# Shaping a minibinder for an LprI domain

The binder covers a mostly helical surface on the lysozyme inhibitor LprI N-terminal domain-containing protein from an unclassified Bradyrhizobium. This surface mixes aromatic and methionine side chains with many threonines and glutamines, and the 77-residue minibinder lays two helices against it.

Target sequence: MRQATSNAGAGSSANHRQVLSLAAGVALLAGVTTAHAQSTGIASCDDFLTKYDACVVSKVPEAQRAMYKTQIDQTRKAWVDMAKNPSTKATMDATCKQTLDATKASLTAYGCSF

Starting binder: MSEEELKKKIKNLLKKMQKFFLLYFTIQQLIPKLGEKYGTEKAKEILKIFSKIFEKIMKFMMKELEKLEKELKKAKQ

Predicted starting complex, target first:
């Protein structure tokens, strides 16, 4: 009987947690990943944001990562908003390509590939 | 104001918005690197202030763009 003995710590009386933990863990990872992937609607902009985030996670020193993540989130929000206006949307492919070029210069020292 | 003058003003405003964004973005990328030298908490404070200024200026420029777009729509009627 798994749930009532001293090995019951693994049991189900306390044990609702084991099954729920596994399911919750998987669901949380999927939910978190999905929740952070808002598209700008512009391929060059989404490509940049993805590459920049990958660079930050893998190459930027841990102490500085949160500030770069804040910049990425603010930029994504600004670009989503700009994409709602046809006039600014029309300029965004060029803007995002120029942003990539500027970031190559700024973050190549960390070893990122853009 | 003529339709052509309004189109030119809109085009110029869009160029200014693009240049402003790129300048701001480049400066903002330097702030975390300054944190490596001067302390992360000071850099976070500076980044917060800079981000609020960016947000206000972009909102202002978007409002000006919308104003010109409304004027252009009226000029075409």
């Amino acid at each position: 009987m798994r749930q009532a003995t001293s090995n019951a710590g693994a049991g189900s009386s306390a044990n609702h947690r084991q099954v729920l933990s596994l399911a919750a863990g998987v669901a949380l990872l999927a939910g978190v990943t999905t929740a952070h992937a808002q598209s700008t609607g512009i391929a060059s902009c989404d490509d940049f944001l993805t590459k920049y985030d990958a660079c930050v996670v893998s190459k930027v020193p841990e102490a500085q990562r949160a500030m770069y993540k804040t910049q990425i989130d603010q930029t994504r929000k600004a670009w989503v908003d700009m994409a709602k206006n046809p006039s600014t949307k029309a300029t965004m492919d060029a803007t995002c390509k120029q942003t990539l070029d500027a970031t190559k210069a700024s973050l190549t020292a960390y070893g990122c590939s853009f | 104001m003529s339709e052509e003058e309004l189109k030119k003003k809109i085009k110029n405003l869009l160029k200014k918005m693009q240049k402003f964004f790129l300048l701001y973005f480049t400066i903002q990328q330097l702030i975390p690197k300054l944190g490596e030298k001067y302390g992360t908490e000071k850099a976070k404070e500076i980044l917060k202030i800079f981000s609020k200024i960016f947000e206000k200026i972009m909102k202002f420029m978007m409002k000006e763009l919308e104003k010109l777009e409304k004027e252009l729509k009226k000029a075409k009627q």

All structures and outcomes here are computed, not measured. Every mutation is in the binder, and each variant is built from and compared with the best design so far.

## Variant 1

Q: What does F21L do in the first helix?

A: It is predicted to bind far worse, so F21 stays. The phenylalanine lies against target T75, W79, T95 and T99. Leucine keeps W79 and T95 and reaches M82, but leaves T75 and T99. A broad, flat ring probably fills this site better than a branched chain.

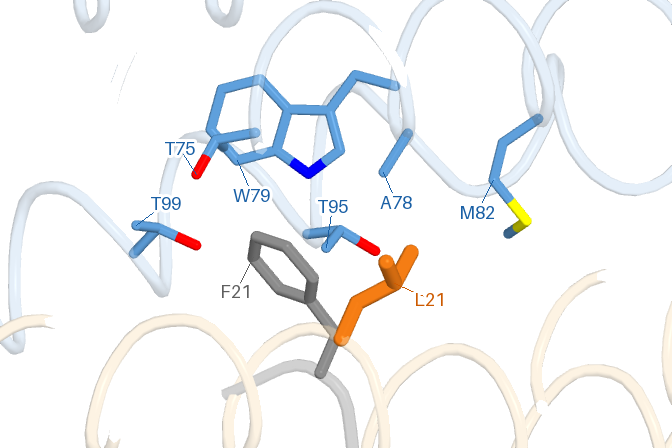
F21L near target T75, W79, M82, T95 and T99, with the old side chain gray, the new one orange and target residues blue. Each close-up shows one of several predicted models, with close polar atoms joined by dashes; a bond that most other predictions lack is treated as absent in the text.

## Variant 2

Q: How does Y24T fare on the same helix?

A: The calculation favors it, making this the best design so far. Tyrosine only grazes target Q74, and threonine has no lasting contact. Binder Q29 gains packing with target S106 and L107, but other contacts disappear, so the cause is unclear.

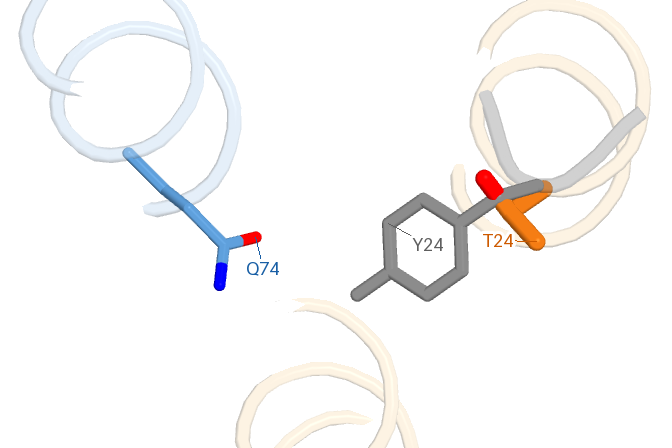
Y24T beside target Q74.

## Variant 3

Q: What happens with T24Y and P32I together?

A: This variant is expected to be a stronger binder and is carried forward. The restored Y24 again just brushes target Q74. Isoleucine keeps proline's contacts with target M67 and Y68 and adds Q71.

Only P32I now separates this design from the start, so it accounts for the gain over that sequence. Isoleucine plausibly offers more nonpolar surface while removing a proline that strains the first helix.

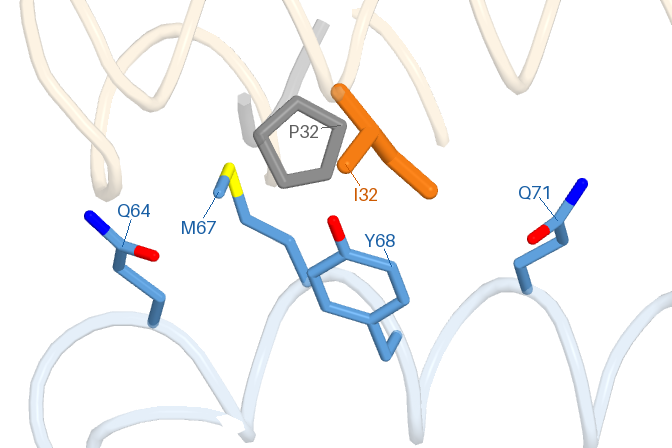
P32I among target Q64, M67, Y68 and Q71.

## Variant 4

Q: What is the effect of T40F in the second helix?

A: It is predicted to destabilize the complex, and T40 remains. Phenylalanine adds target A63 to threonine's contacts with Q64 and M67. However, binder I32 loses target Q71 and binder A43 loses target M67, suggesting that the ring crowds its neighbors.

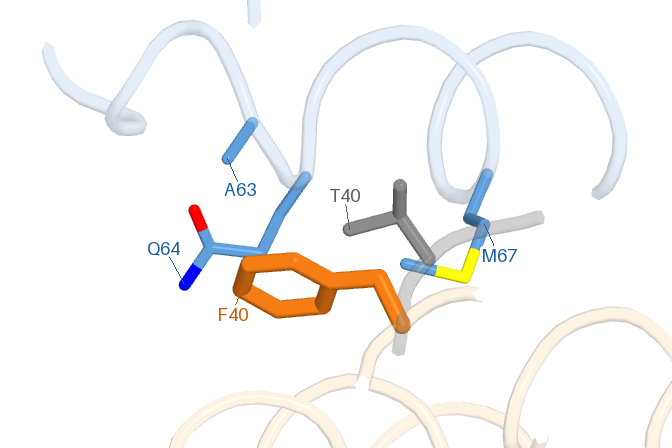
T40F near target A63, Q64 and M67.

## Variant 5

Q: How does L14V compare?

A: Predicted binding is about the same, and L14 is kept. Both side chains rest on target S87, T88 and T91, so a shorter nonpolar group seems sufficient.

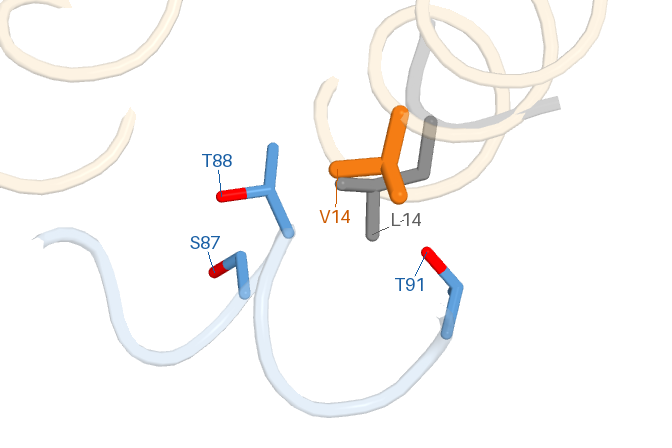
L14V against target S87, T88 and T91.

## Variant 6

Q: What follows from L65Y?

A: The calculation disfavors it, so L65 stays. Leucine skims target N85, S87 and T88, whereas tyrosine presses on N85 and S87 and hydrogen-bonds to S87. Binder E69 loses its bond to target N85, so the new contacts may come at the expense of existing ones.

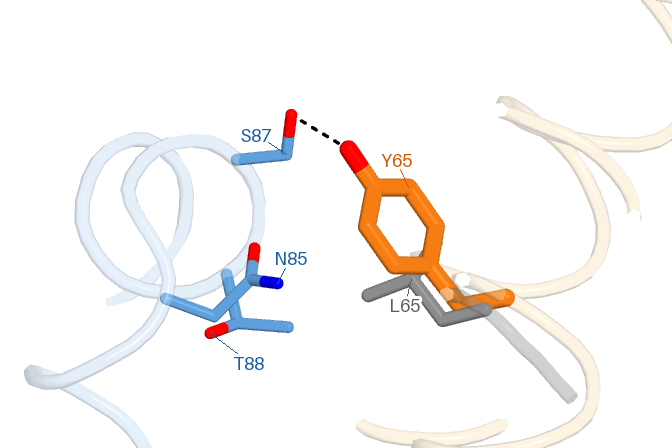
L65Y beside target N85, S87 and T88.

## Variant 7

Q: What does E55M change?

A: It is predicted to be tolerated, without a gain, and is not adopted. Glutamate's salt bridge to target K77 gives way to methionine packing on target A78 and D81. The charge pair appears replaceable.

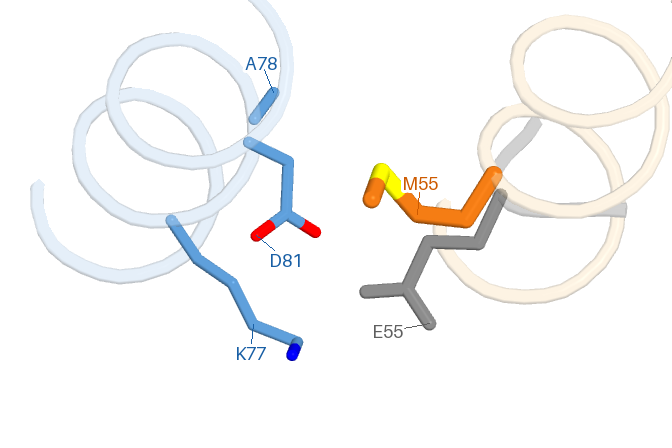
E55M near target K77, A78 and D81.

## Variant 8

Q: How does L47D affect the complex?

A: This variant is predicted to bind worse, leaving L47 in place. Leucine touches target M67 and T70, with a backbone hydrogen bond to Q74. Aspartate retains only M67, and its short, charged side chain is probably a poor partner for methionine.

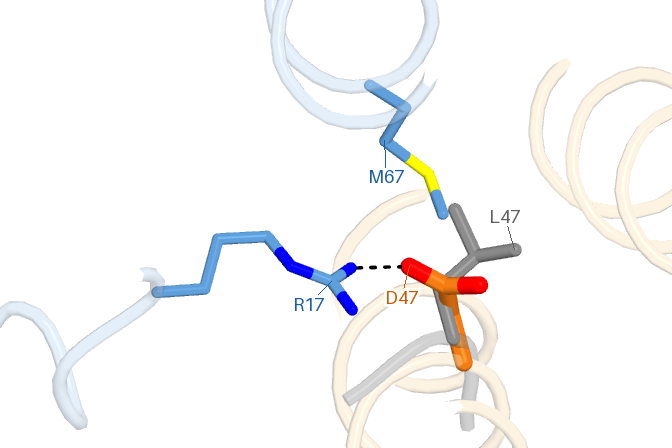
L47D with target R17 and M67, the old binder overlaid on the new pose.

## Variant 9

Q: What comes of combining T40V and E55F?

A: Expected binding hardly changes, and neither is retained. Valine, similar in shape to threonine, still meets target Q64 and M67. Phenylalanine trades the salt bridge for packing on target K77 and A78, again suggesting that position 55 needs no charge.

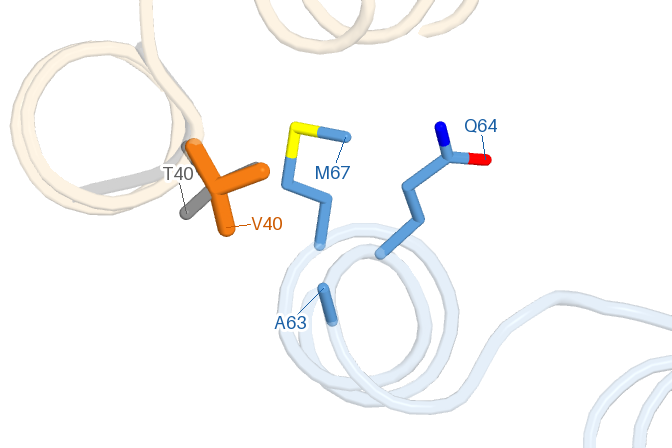
T40V near target A63, Q64 and M67.

## Variant 10

Q: What do L14P and E36P do together?

A: The pair is predicted to be damaging and is dropped. Position 14 loses target T91. Position 36 gives up hydrogen bonds to target Y68 and Y110 and touches only A63 and Q64. Either proline could also distort the first helix, so their effects cannot be separated.

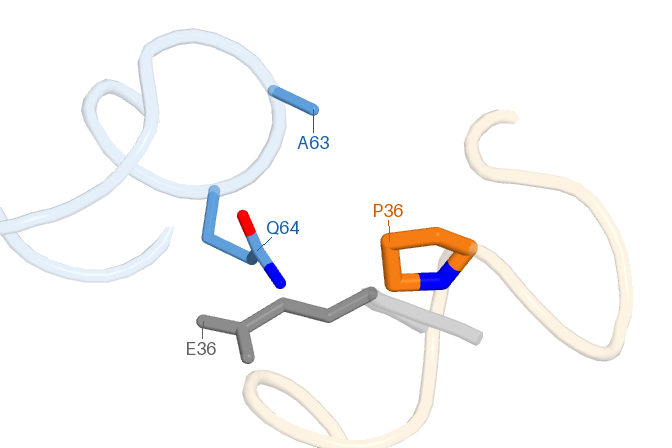
E36P near target A63 and Q64, the old binder overlaid on the new pose.

## Variant 11

Q: How do Q28R and L65Q fare as a pair?

A: The result is expected to be a much weaker binder and is set aside. Arginine still lies on target Q71, but swaps glutamine's hydrogen bond to Q74 for one to the M67 backbone. Position 65 remains marginal, near target S87 and T88. The contacts point toward position 28, though neither mutation is tested alone.

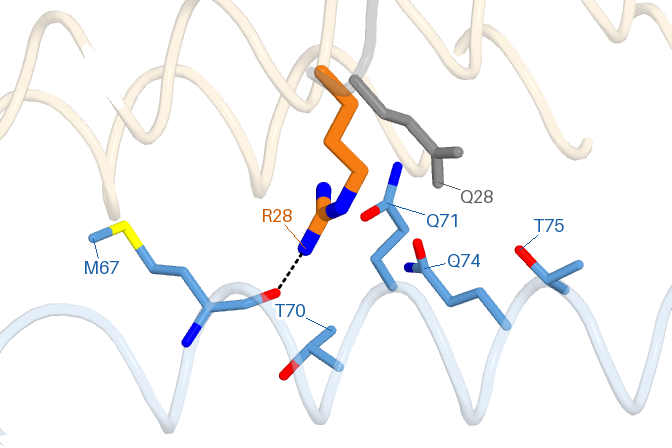
Q28R among target M67, T70, Q71, Q74 and T75.

## Variant 12

Q: What is the outcome of Q29N?

A: The calculation finds little difference, so Q29 stays. The shorter amide hydrogen-bonds to target Q71 instead of S106. With several polar groups nearby, one partner can apparently replace another.

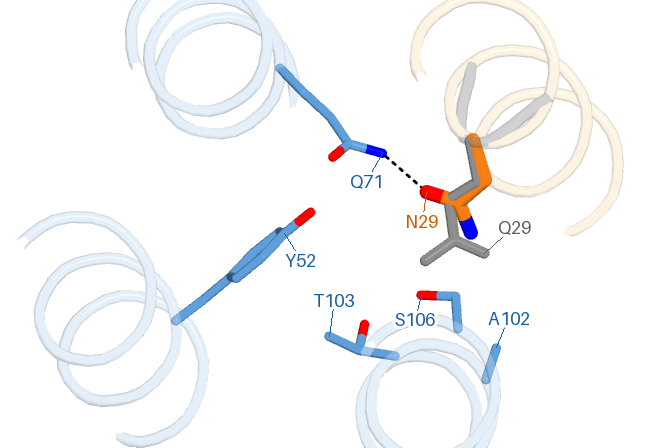
Q29N near target Y52, Q71, T103 and S106.

## Variant 13

Q: What happens with L22Y and A43E?

A: Together they are predicted to destabilize the complex greatly, and both are discarded. Tyrosine keeps leucine's contact with target Q98 and adds A102. Alanine sits against target M67, which glutamate hardly reaches. Charge beside that methionine may be costly, but the tyrosine's bulk could also be responsible.

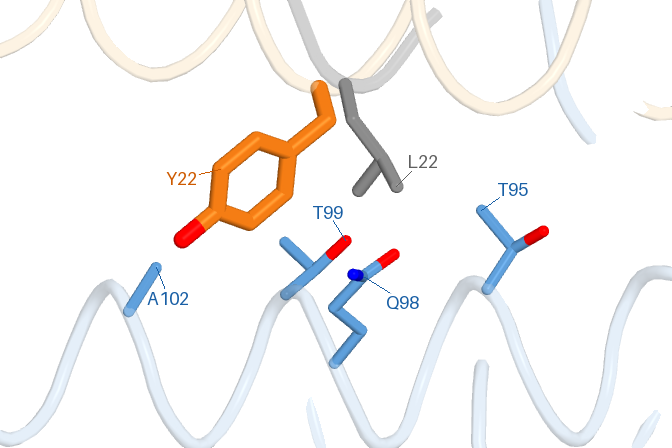
L22Y near target T95, Q98, T99 and A102.

## Variant 14

Q: What is the effect of F21H with F25H?

A: This variant is predicted to bind worse, so both phenylalanines stay. Binder H21 hydrogen-bonds to target W79 but loses T75. Binder H25 bonds to target Q71 and T103 but loses F48. The polar rings seem not to repay the lost hydrophobic packing, although each one's share is unknown.

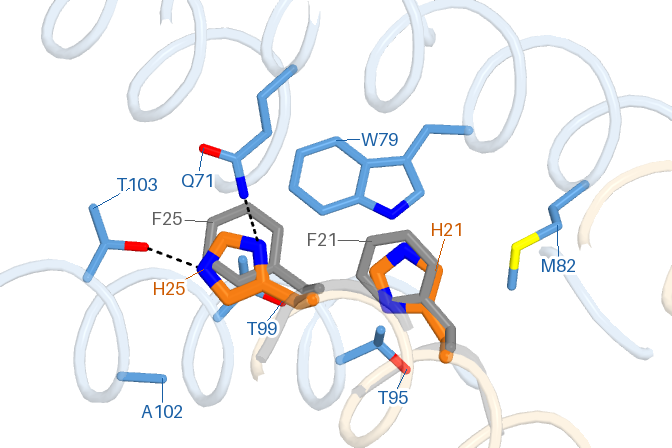
F21H and F25H among target Q71, W79, T95, T99 and T103.

## Variant 15

Q: What do E36K and E69R change?

A: Both charge reversals together are predicted to be tolerated, with no advantage, and are not kept. Like glutamate, lysine touches target Q64 and hydrogen-bonds to Y68 and Y110. Arginine keeps the bond to target S87 but not N85. These partners are uncharged, which may explain why either sign serves.

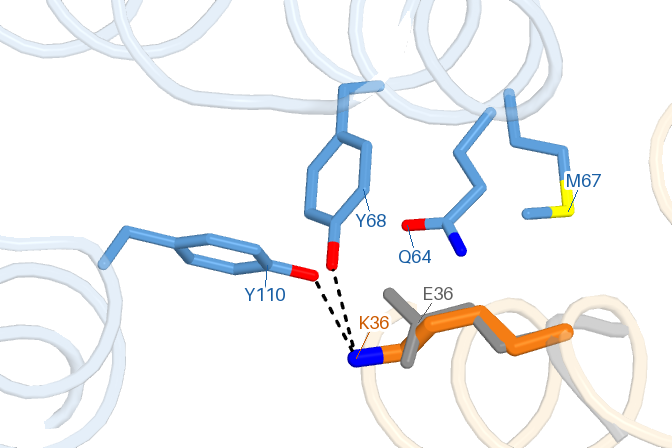
E36K near target Q64, M67, Y68 and Y110.

## Variant 16

Q: How does Q18S compare?

A: It is expected to bind about as well, and Q18 remains. Serine keeps the hydrogen bond to target T95 without glutamine's packing there, so length seems to matter little.

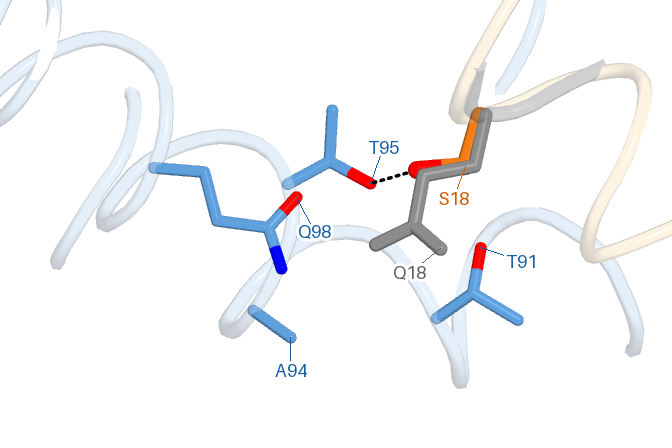
Q18S near target T91, A94, T95 and Q98.

## Variant 17

Q: What about Q18I?

A: The calculation shows no clear preference, so Q18 again stays. Isoleucine gives up the hydrogen bond and rests on target T91 and T95. Threonine has both a hydroxyl and a methyl group, which may let it accept polar or nonpolar partners.

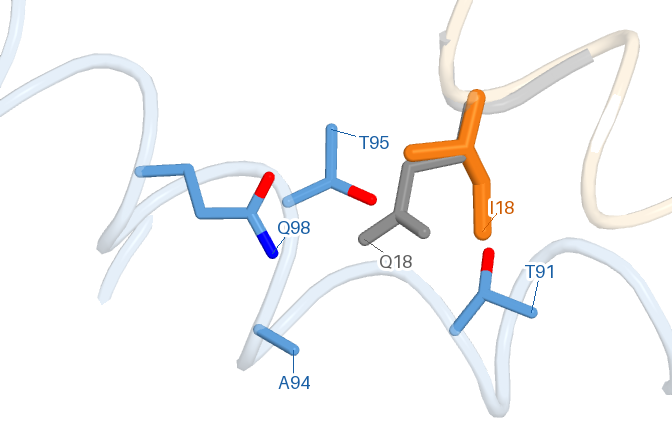
Q18I near target T91, A94, T95 and Q98.

## Variant 18

Q: What does E69D do?

A: Predicted binding is essentially unchanged, and E69 is kept. The shorter acid still hydrogen-bonds to the target loop residue N85 and to S87.

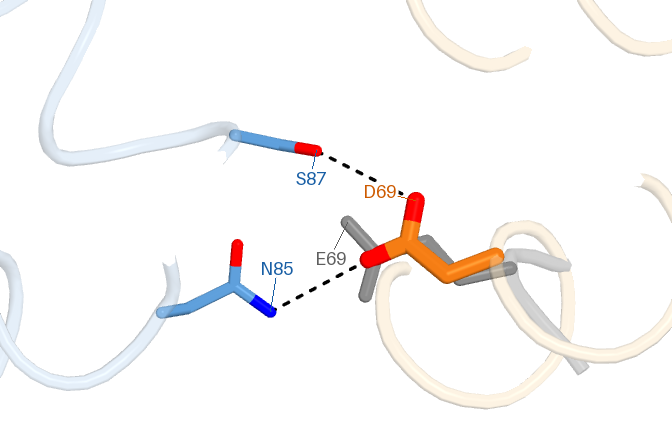
E69D beside target N85 and S87.

## The overall best design

Variant 3 is the overall best. It differs from the start only by P32I, yet is predicted to bind far better, and its interface is modelled with confidence.

Final binder: MSEEELKKKIKNLLKKMQKFFLLYFTIQQLIIKLGEKYGTEKAKEILKIFSKIFEKIMKFMMKELEKLEKELKKAKQ

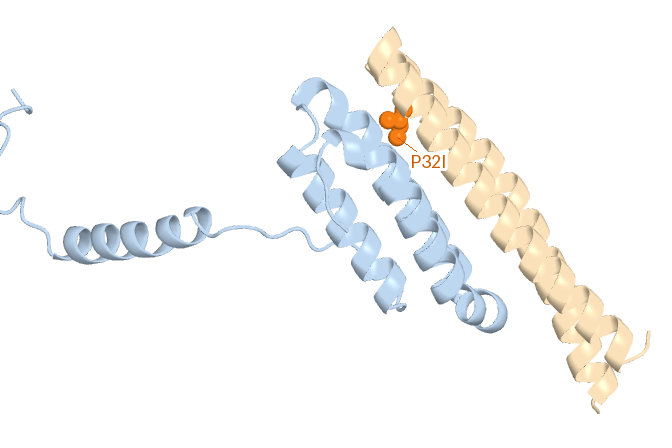
The final complex, with the target pale blue, the binder pale orange and the changed side chain, I32, as orange spheres.

## What this target wants from a binder

The predictions favor a hydrophobic center. Binder F21 lies on target T75, W79 and T95, and binder F25 on target F48, Q71 and T99. Leucine at 21 is strongly disfavored, and paired histidines at 21 and 25 also fall short.

Around target M67, the calculation prefers isoleucine to proline at binder position 32, leucine to aspartate at 47, and a compact side chain at 40. Binder Q28, bonded to target Q74, is worth keeping along with L22 and A43, though that evidence comes only from paired mutations.

Binder positions 18, 29, 36, 55 and 69 supply polar contacts but accept alternatives with little predicted change, as does 14 with valine. The predictions argue against bulky rings at 40 or 65, paired prolines in the first helix, and trading nonpolar packing at the center for extra hydrogen bonds.